# Mutating a Minibinder Against a TetR Family Regulator

Target, a bacterial transcriptional regulator of the TetR family: MSSIARRAGVGLGTLYRHFPTREALLEALLRTSFDELTARATELEDSSSAEDALVAWLRDFVVCAHEYRGAIAAMTTAIADPNSALHASCTTMKAAGTQLLVRAQAKGVARNDIDGTDLFALGAALAWLGDQPSLAPRADHLFSVMTSAILTTRPSSEATPKRATRARR

Starting minibinder, 79 residues: DSKFSLEFDDDDDDDLEIYGVRLDNMDSENTIRVKLLLKNGDSWYEVEVEFENLPDDDDDDDDDKNRLKFTVIEEKEVD

The two are predicted to dock like this:
Amino acid sequence: MSSIARRAGVGLGTLYRHFPTREALLEALLRTSFDELTARATELEDSSSAEDALVAWLRDFVVCAHEYRGAIAAMTTAIADPNSALHASCTTMKAAGTQLLVRAQAKGVARNDIDGTDLFALGAALAWLGDQPSLAPRADHLFSVMTSAILTTRPSSEATPKRATRARR
Amino acid sequence: DSKFSLEFDDDDDDDLEIYGVRLDNMDSENTIRVKLLLKNGDSWYEVEVEFENLPDDDDDDDDDKNRLKFTVIEEKEVD
């Protein structure tokens, strides 16, 4: 059977070299995804306002968390293990996302009472919605609700009456 | 010089490089479907591959227990 001319020229040996086990494949998938999110944060920081960078990155995080949920679930122990390369990639990705939040907070365009852990928990919850048939069609709307709650919004007419001058400490 | 890959007998395509791997679909049990971005010579390919986790067959063997079975589902040349 001479099917080699109809393929990209990829032999099974090359695939085994890169992915010898299920764990190696899942690690490669997750590390690639975490590293892309890390690189995305840097790209957005260079090319977008603080609020736009945070929102765009968070959307990419939610999409990734949803698409890779099975791999994340299968590799939870390695992600949590401080000695693993996968943990390091995850930690670096989270630091990059947190930096976008901190920048937005420093510029006064994101609320100051959340941290990166809160951000990732909210993103993971929205990713979970993608698996709920009754709620999945609402995911884009709920993402907007969440980002509106994170970004500094104009207060209602009641909340705006200069209460900020009383927040002095 | 190549980095850290083991050469296999049928890799007479020495320019083959894997540039990306992205999850396409995952059965929680045994199968993982991915898309690979490959370069072979001057040509780029997107290849869909299904990986099937083979169960351990015995302890007398000197092989790794979690070996994958690979099935190419689709390949297409891309620009």

The site is largely helical. Target residues Leu15, Phe19, Leu25, Leu26 and Leu29 form a hydrophobic surface, flanked by the Ala8 to Gly11 loop and by a helix carrying Tyr68 and Ala71. The binder meets it mainly with side chains from four strands, including Leu16, Val21, Leu23, Ile32, Phe51 and Phe70.

All structures and changes in binding here come from computation, not measurement. Each candidate is made from the running best, initially the starting design, and compared with it.

1. The first candidate combines L23A and V72R. Binder Leu23, in strand 1, rests against target Leu29 and Tyr68 and forms a backbone hydrogen bond to Tyr68; binder Val72, in strand 4, has no lasting contact. Predicted affinity decreases. No reliable binding pose emerges, and although alanine removes much hydrophobic surface, either mutation could be responsible.

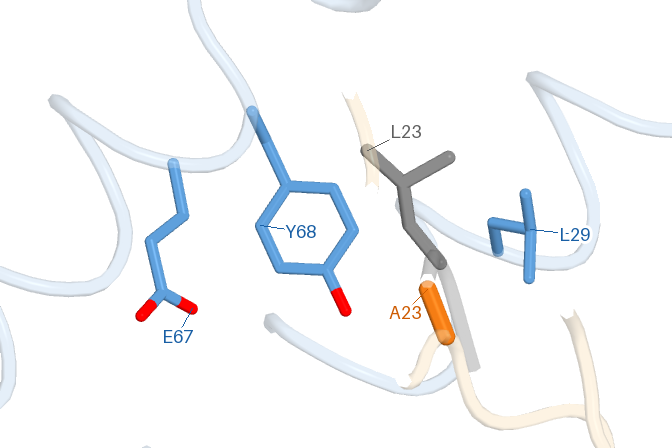
L23A beside target Leu29, Glu67 and Tyr68, with the old side chain gray, the new one orange and target residues blue. The close-ups each come from a single predicted structure, whose polar contacts are dashed; the description keeps to bonds found in a majority of the models.

2. L23V alone replaces the same leucine, against target Leu29 and Tyr68, with a shorter, β-branched residue. The candidate ranks worse, and its pose is uncertain. Hydrophobicity alone appears insufficient here; leucine's reach may matter too.

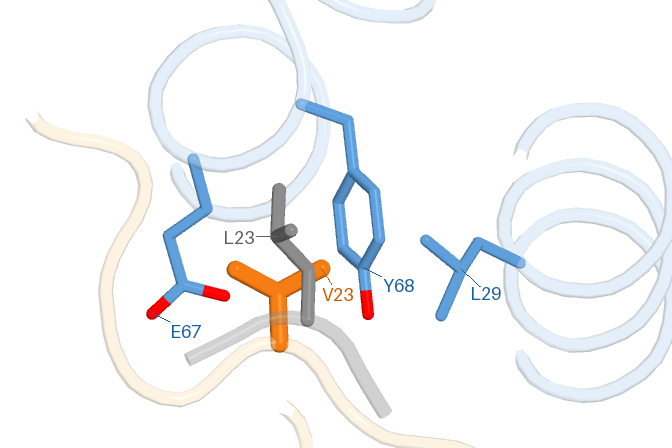
L23V near target Leu29, Glu67 and Tyr68.

3. L23R puts a long, charged side chain where the leucine meets target Leu29 and Tyr68. Predicted affinity is lower, again without a dependable pose. Together, the substitutions suggest that this position needs both length and nonpolar character, and binder Leu23 stays.

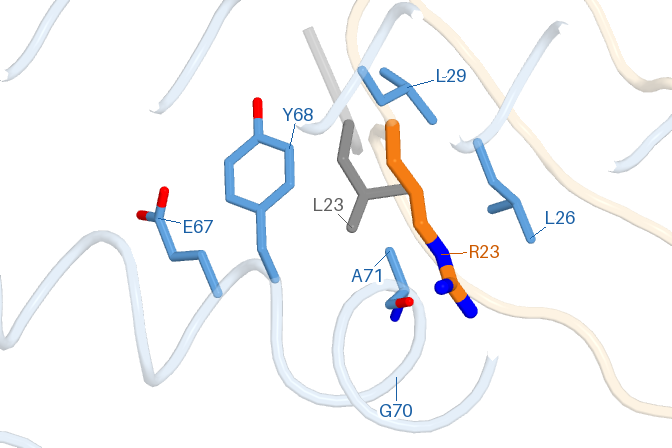
L23R laid onto the earlier design's pose, among target Leu26, Leu29, Tyr68 and Ala71.

4. F51L removes a strand 3 aromatic ring that lies against target Phe19 and Leu25. This candidate is predicted to bind more weakly. It cannot be placed reliably on the target, but a plausible explanation is that leucine fails to reproduce the ring's broad, flat packing surface.

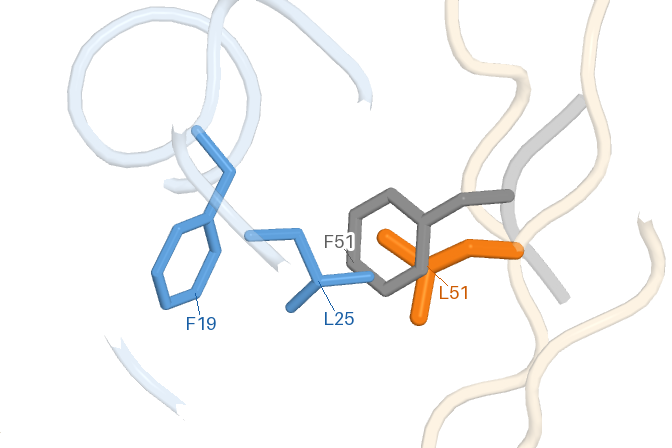
F51L beside target Phe19 and Leu25.

5. D10F changes an aspartate in the binder's first helix that has no persistent target contact. Predicted affinity is essentially unchanged, so the mutation is not kept. The phenylalanine reaches target Leu12 and Gly13, while binder Ile32 loses contact with target Arg22 and binder Phe70 with target Phe19. Gains and losses may cancel.

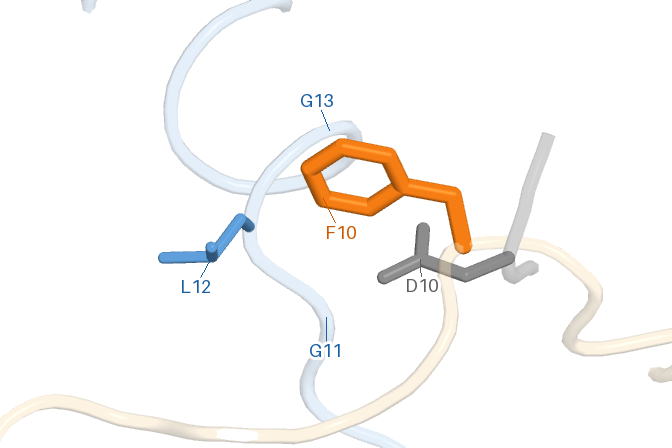
D10F with target Gly11, Leu12 and Gly13.

6. L6F is paired with L68V. Binder Leu6, in the first helix, makes no steady contact, whereas binder Leu68, in strand 4, touches target Thr21 and Arg22. The candidate ranks about the same and is set aside. The phenylalanine only grazes target Leu12, and the valine meets target Tyr16 instead, apparently an even exchange.

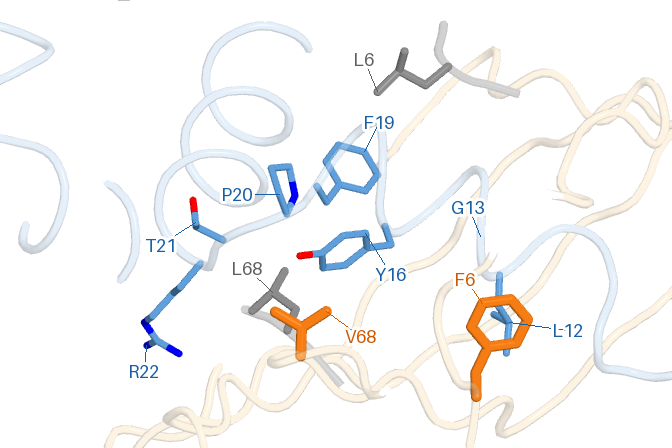
L68V and L6F with target residues including Leu12, Tyr16, Thr21 and Arg22.

7. This candidate carries L16Q and F70W. Binder Leu16, in strand 1, contacts target Val10 and Thr14; binder Phe70, in strand 4, contacts target Leu15, Tyr16 and Phe19. Predicted affinity increases, and the candidate becomes the running best. In a shifted pose, the glutamine keeps the leucine's contacts and adds hydrogen bonds to target Thr14 and the backbone of Gly9 and Gly11. The tryptophan lies against target Leu15, and binder Ile18 gains contact with target Thr14. An amide plausibly suits the exposed backbone of this loop, but the two mutations' contributions cannot be separated.

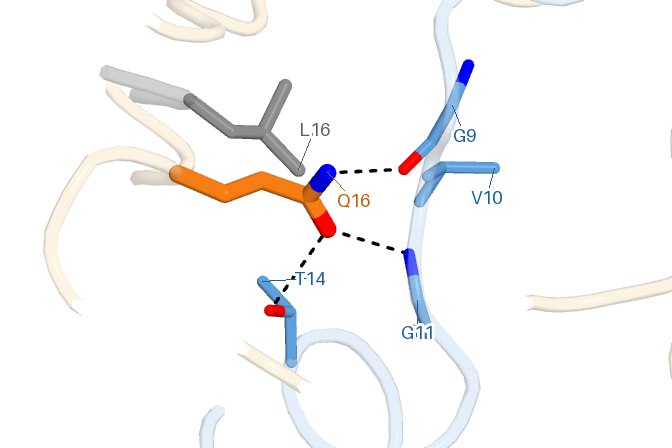
L16Q beside target Gly9, Val10, Gly11 and Thr14.

8. L38V shortens a strand 2 side chain that touches target Val10. Predicted affinity holds steady, and the leucine is retained. Valine reaches the same partner, suggesting that this contact tolerates a smaller hydrophobic residue.

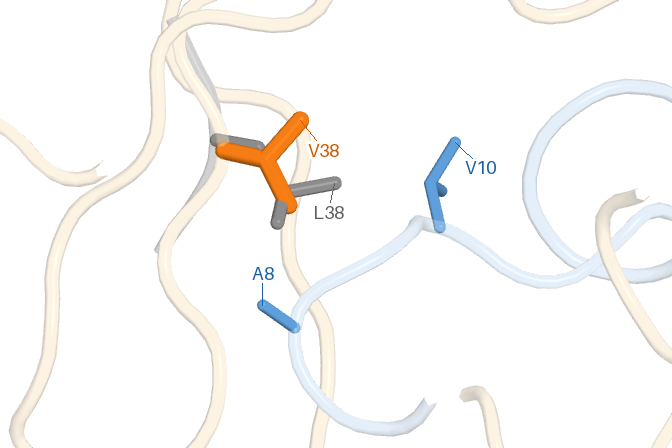
L38V near target Ala8 and Val10.

9. V21T swaps a methyl group for a hydroxyl in strand 1, where the valine nestles among target Phe19, Ala28 and Leu29. The candidate ranks worse. The pose shifts, the threonine keeps only the target Leu29 contact, and binder Glu75 loses its hydrogen bond to the backbone of target Ala8. Because valine and threonine are similar in shape, the likely cost is placing a polar group against a nonpolar surface.

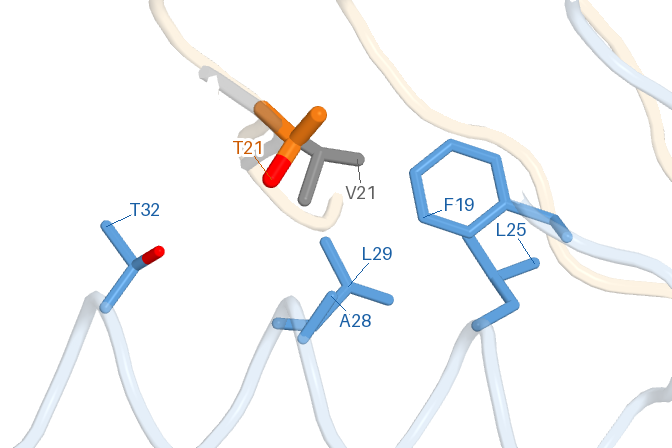
V21T among target Phe19, Leu25, Ala28, Leu29 and Thr32.

10. R22I and F51Y are made together. Binder Arg22, in strand 1, only brushes target Leu29 and Tyr68, while binder Phe51 sits against target Phe19 and Leu25. Predicted affinity is lower, and the pose is unresolved. Tyrosine's hydroxyl may be poorly accommodated on that hydrophobic patch, although replacing the arginine could also account for the result.

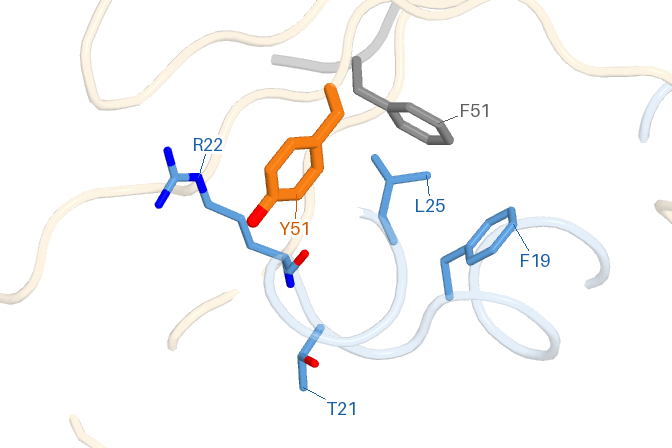
F51Y with target Phe19, Thr21, Arg22 and Leu25.

11. D64I makes a binder loop residue hydrophobic; the aspartate has no consistent partner on the target. The ranking scarcely moves, and the running best stands. Isoleucine gains contact with target Thr21, perhaps offset by loss of the hydrogen bond from binder Glu75 to the target Ala8 backbone.

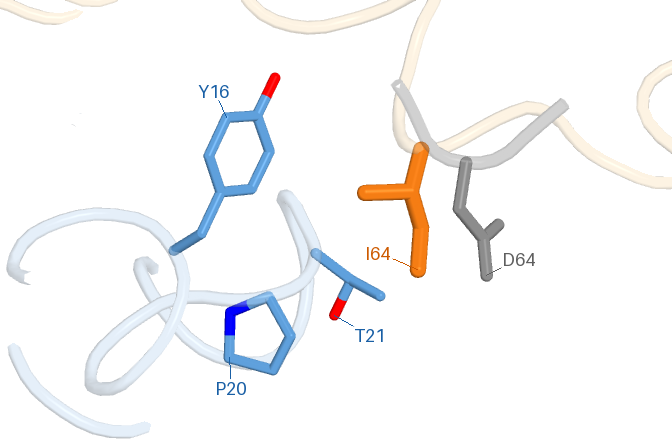
D64I near target Tyr16, Pro20 and Thr21, with the old binder laid onto the new pose.

12. F8T and M26Q introduce two polar residues. Binder Phe8, in the first helix, just skims target Leu12; binder Met26, in strand 1, lies against target Leu26, Gly70 and Ala71. The candidate is predicted to bind about as tightly, and neither mutation is kept. The pose shifts, the threonine has no stable contact, the glutamine only grazes target Glu67, and binder Ile32 parts from target Leu25. The contacts do not explain why these losses cost so little.

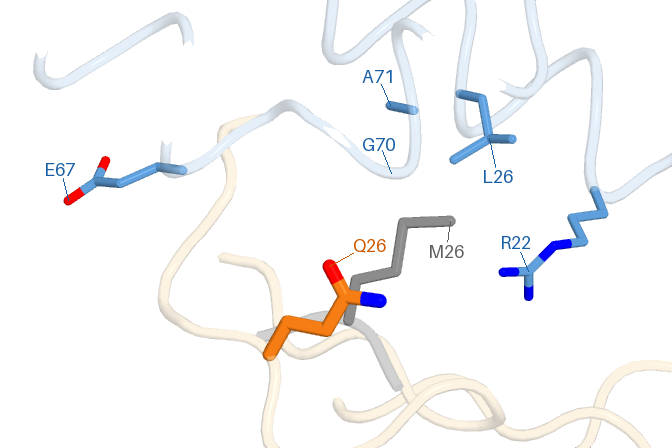
M26Q with target Arg22, Leu26, Glu67, Gly70 and Ala71.

13. L36M exchanges a strand 2 leucine, which touches target Phe19, for a more flexible side chain. Predicted affinity is about the same, so the leucine stays. Methionine contacts target Leu15 instead, and binder Glu75 loses its hydrogen bond to target Ala8. One hydrophobic contact seems to substitute for another.

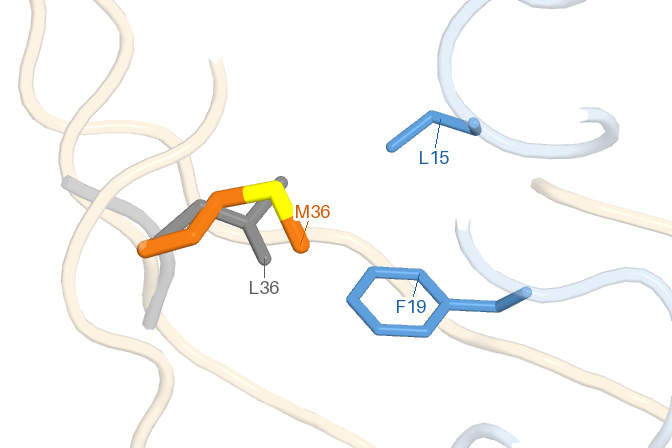
L36M beside target Leu15 and Phe19.

14. F4Y accompanies Q16E. Binder Phe4, in the first helix, touches target Met1; binder Gln16 rests on target Val10 and Thr14 and hydrogen bonds to Gly9, Gly11 and Thr14. The candidate ranks roughly level with the running best and is not adopted. The tyrosine brushes target Leu12, while the glutamate keeps the glutamine's contacts except the bond to target Gly9. A carboxylate can accept hydrogen bonds but cannot donate them, so accepting may be the more important role here.

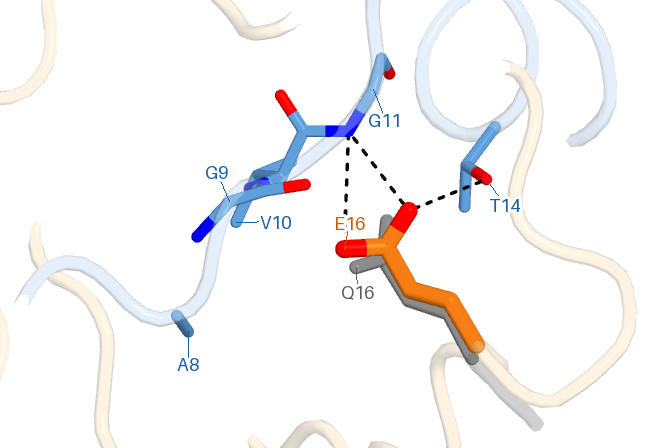
Q16E with target Ala8, Gly9, Val10, Gly11 and Thr14.

15. I32M replaces a β-branched strand 2 residue that contacts target Arg22, Leu25 and Leu26. Predicted affinity increases greatly, making this candidate the running best. Methionine remains against target Leu25 and Leu26, while target Arg22 now forms a hydrogen bond with binder Asn30. Binder Met26 trades target Gly70 for Tyr68, and binder Leu23 loses its backbone hydrogen bond to that tyrosine. The unbranched chain may fit the two leucines better and let neighboring residues settle, though these contacts do not fully explain so large a gain.

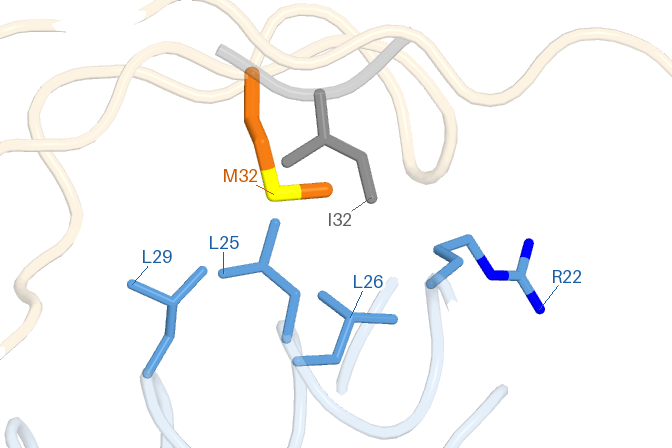
I32M among target Arg22, Leu25, Leu26 and Leu29.

16. E29L is combined with V49A. Binder Glu29, in a loop, lightly touches target Arg22, Gly70 and Ala74; binder Val49, in strand 3, has no regular contact. Predicted affinity changes little, and neither mutation is carried forward. The leucine meets target Ala71, and the alanine finds no steady partner. Binder Leu36 gains contacts with target Leu15 and Phe19, and binder Trp70 a backbone hydrogen bond to target Tyr16, but binder Glu17 loses its hydrogen bond to target His18. These changes may balance.

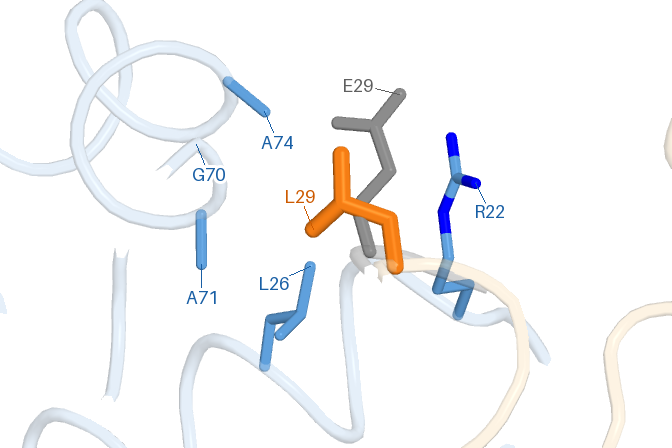
E29L near target Arg22, Leu26, Gly70, Ala71 and Ala74.

17. D11E and E29K alter two acidic loop residues. Binder Asp11 hydrogen bonds to the backbone of target Gly13, and binder Glu29 skims target Arg22, Gly70 and Ala74. The candidate is predicted to bind far more weakly. Neither new side chain holds a target contact. The bond from binder Asn30 to target Arg22 disappears, binder Met26 returns from target Tyr68 to Gly70, and binder Leu23 regains its backbone bond to target Tyr68. Glutamate may be too long for the aspartate's hydrogen bond, or lysine may repel target Arg22; neither mutation is tested alone.

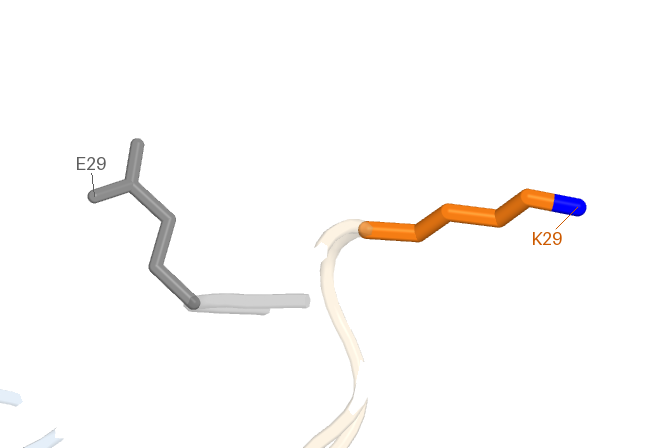
E29K with the old binder laid onto the new pose and no target residue close enough to be drawn.

The best design overall is candidate 15, which carries L16Q, I32M and F70W. It ranks far better than the starting design, and its interface is predicted with confidence.

Final sequence: DSKFSLEFDDDDDDDQEIYGVRLDNMDSENTMRVKLLLKNGDSWYEVEVEFENLPDDDDDDDDDKNRLKWTVIEEKEVD

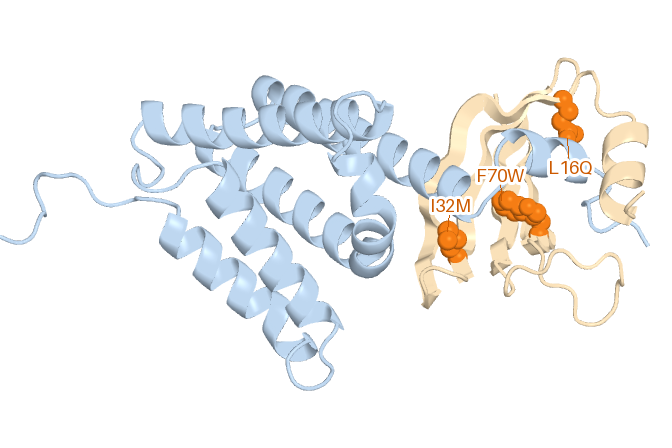
The whole final complex, with the target pale blue, the binder pale orange and side chains that differ from the start as orange spheres.

The predictions favor a binder that covers the target's hydrophobic surface with closely fitted nonpolar side chains. Binder Val21 suits target Phe19, Ala28 and Leu29; binder Leu23 spans target Leu29 and Tyr68; and binder Phe51 supplies an aromatic ring at target Leu25. The clearest single preference is for methionine over isoleucine at binder position 32, against target Leu25 and Leu26.

At the target's Gly9 to Gly11 loop and Thr14, the predictions favor a hydrogen-bonding glutamine at binder position 16, with glutamate apparently tolerated. That preference is seen only together with binder Trp70, which in the final model lies against target Leu12, Leu15, Phe19 and Leu25. The hydrogen bonds from binder Asp11 to target Gly13 and from binder Asn30 to target Arg22 also appear worth preserving.

The predictions disfavor shortening or charging binder Leu23, making Val21 polar and reducing Phe51 to leucine, as well as the pairs R22I with F51Y and D11E with E29K. Extra hydrophobic contacts at binder positions 10, 29 and 64 bring no evident gain in predicted affinity, so the fit of the central side chains seems to matter more than extending the interface.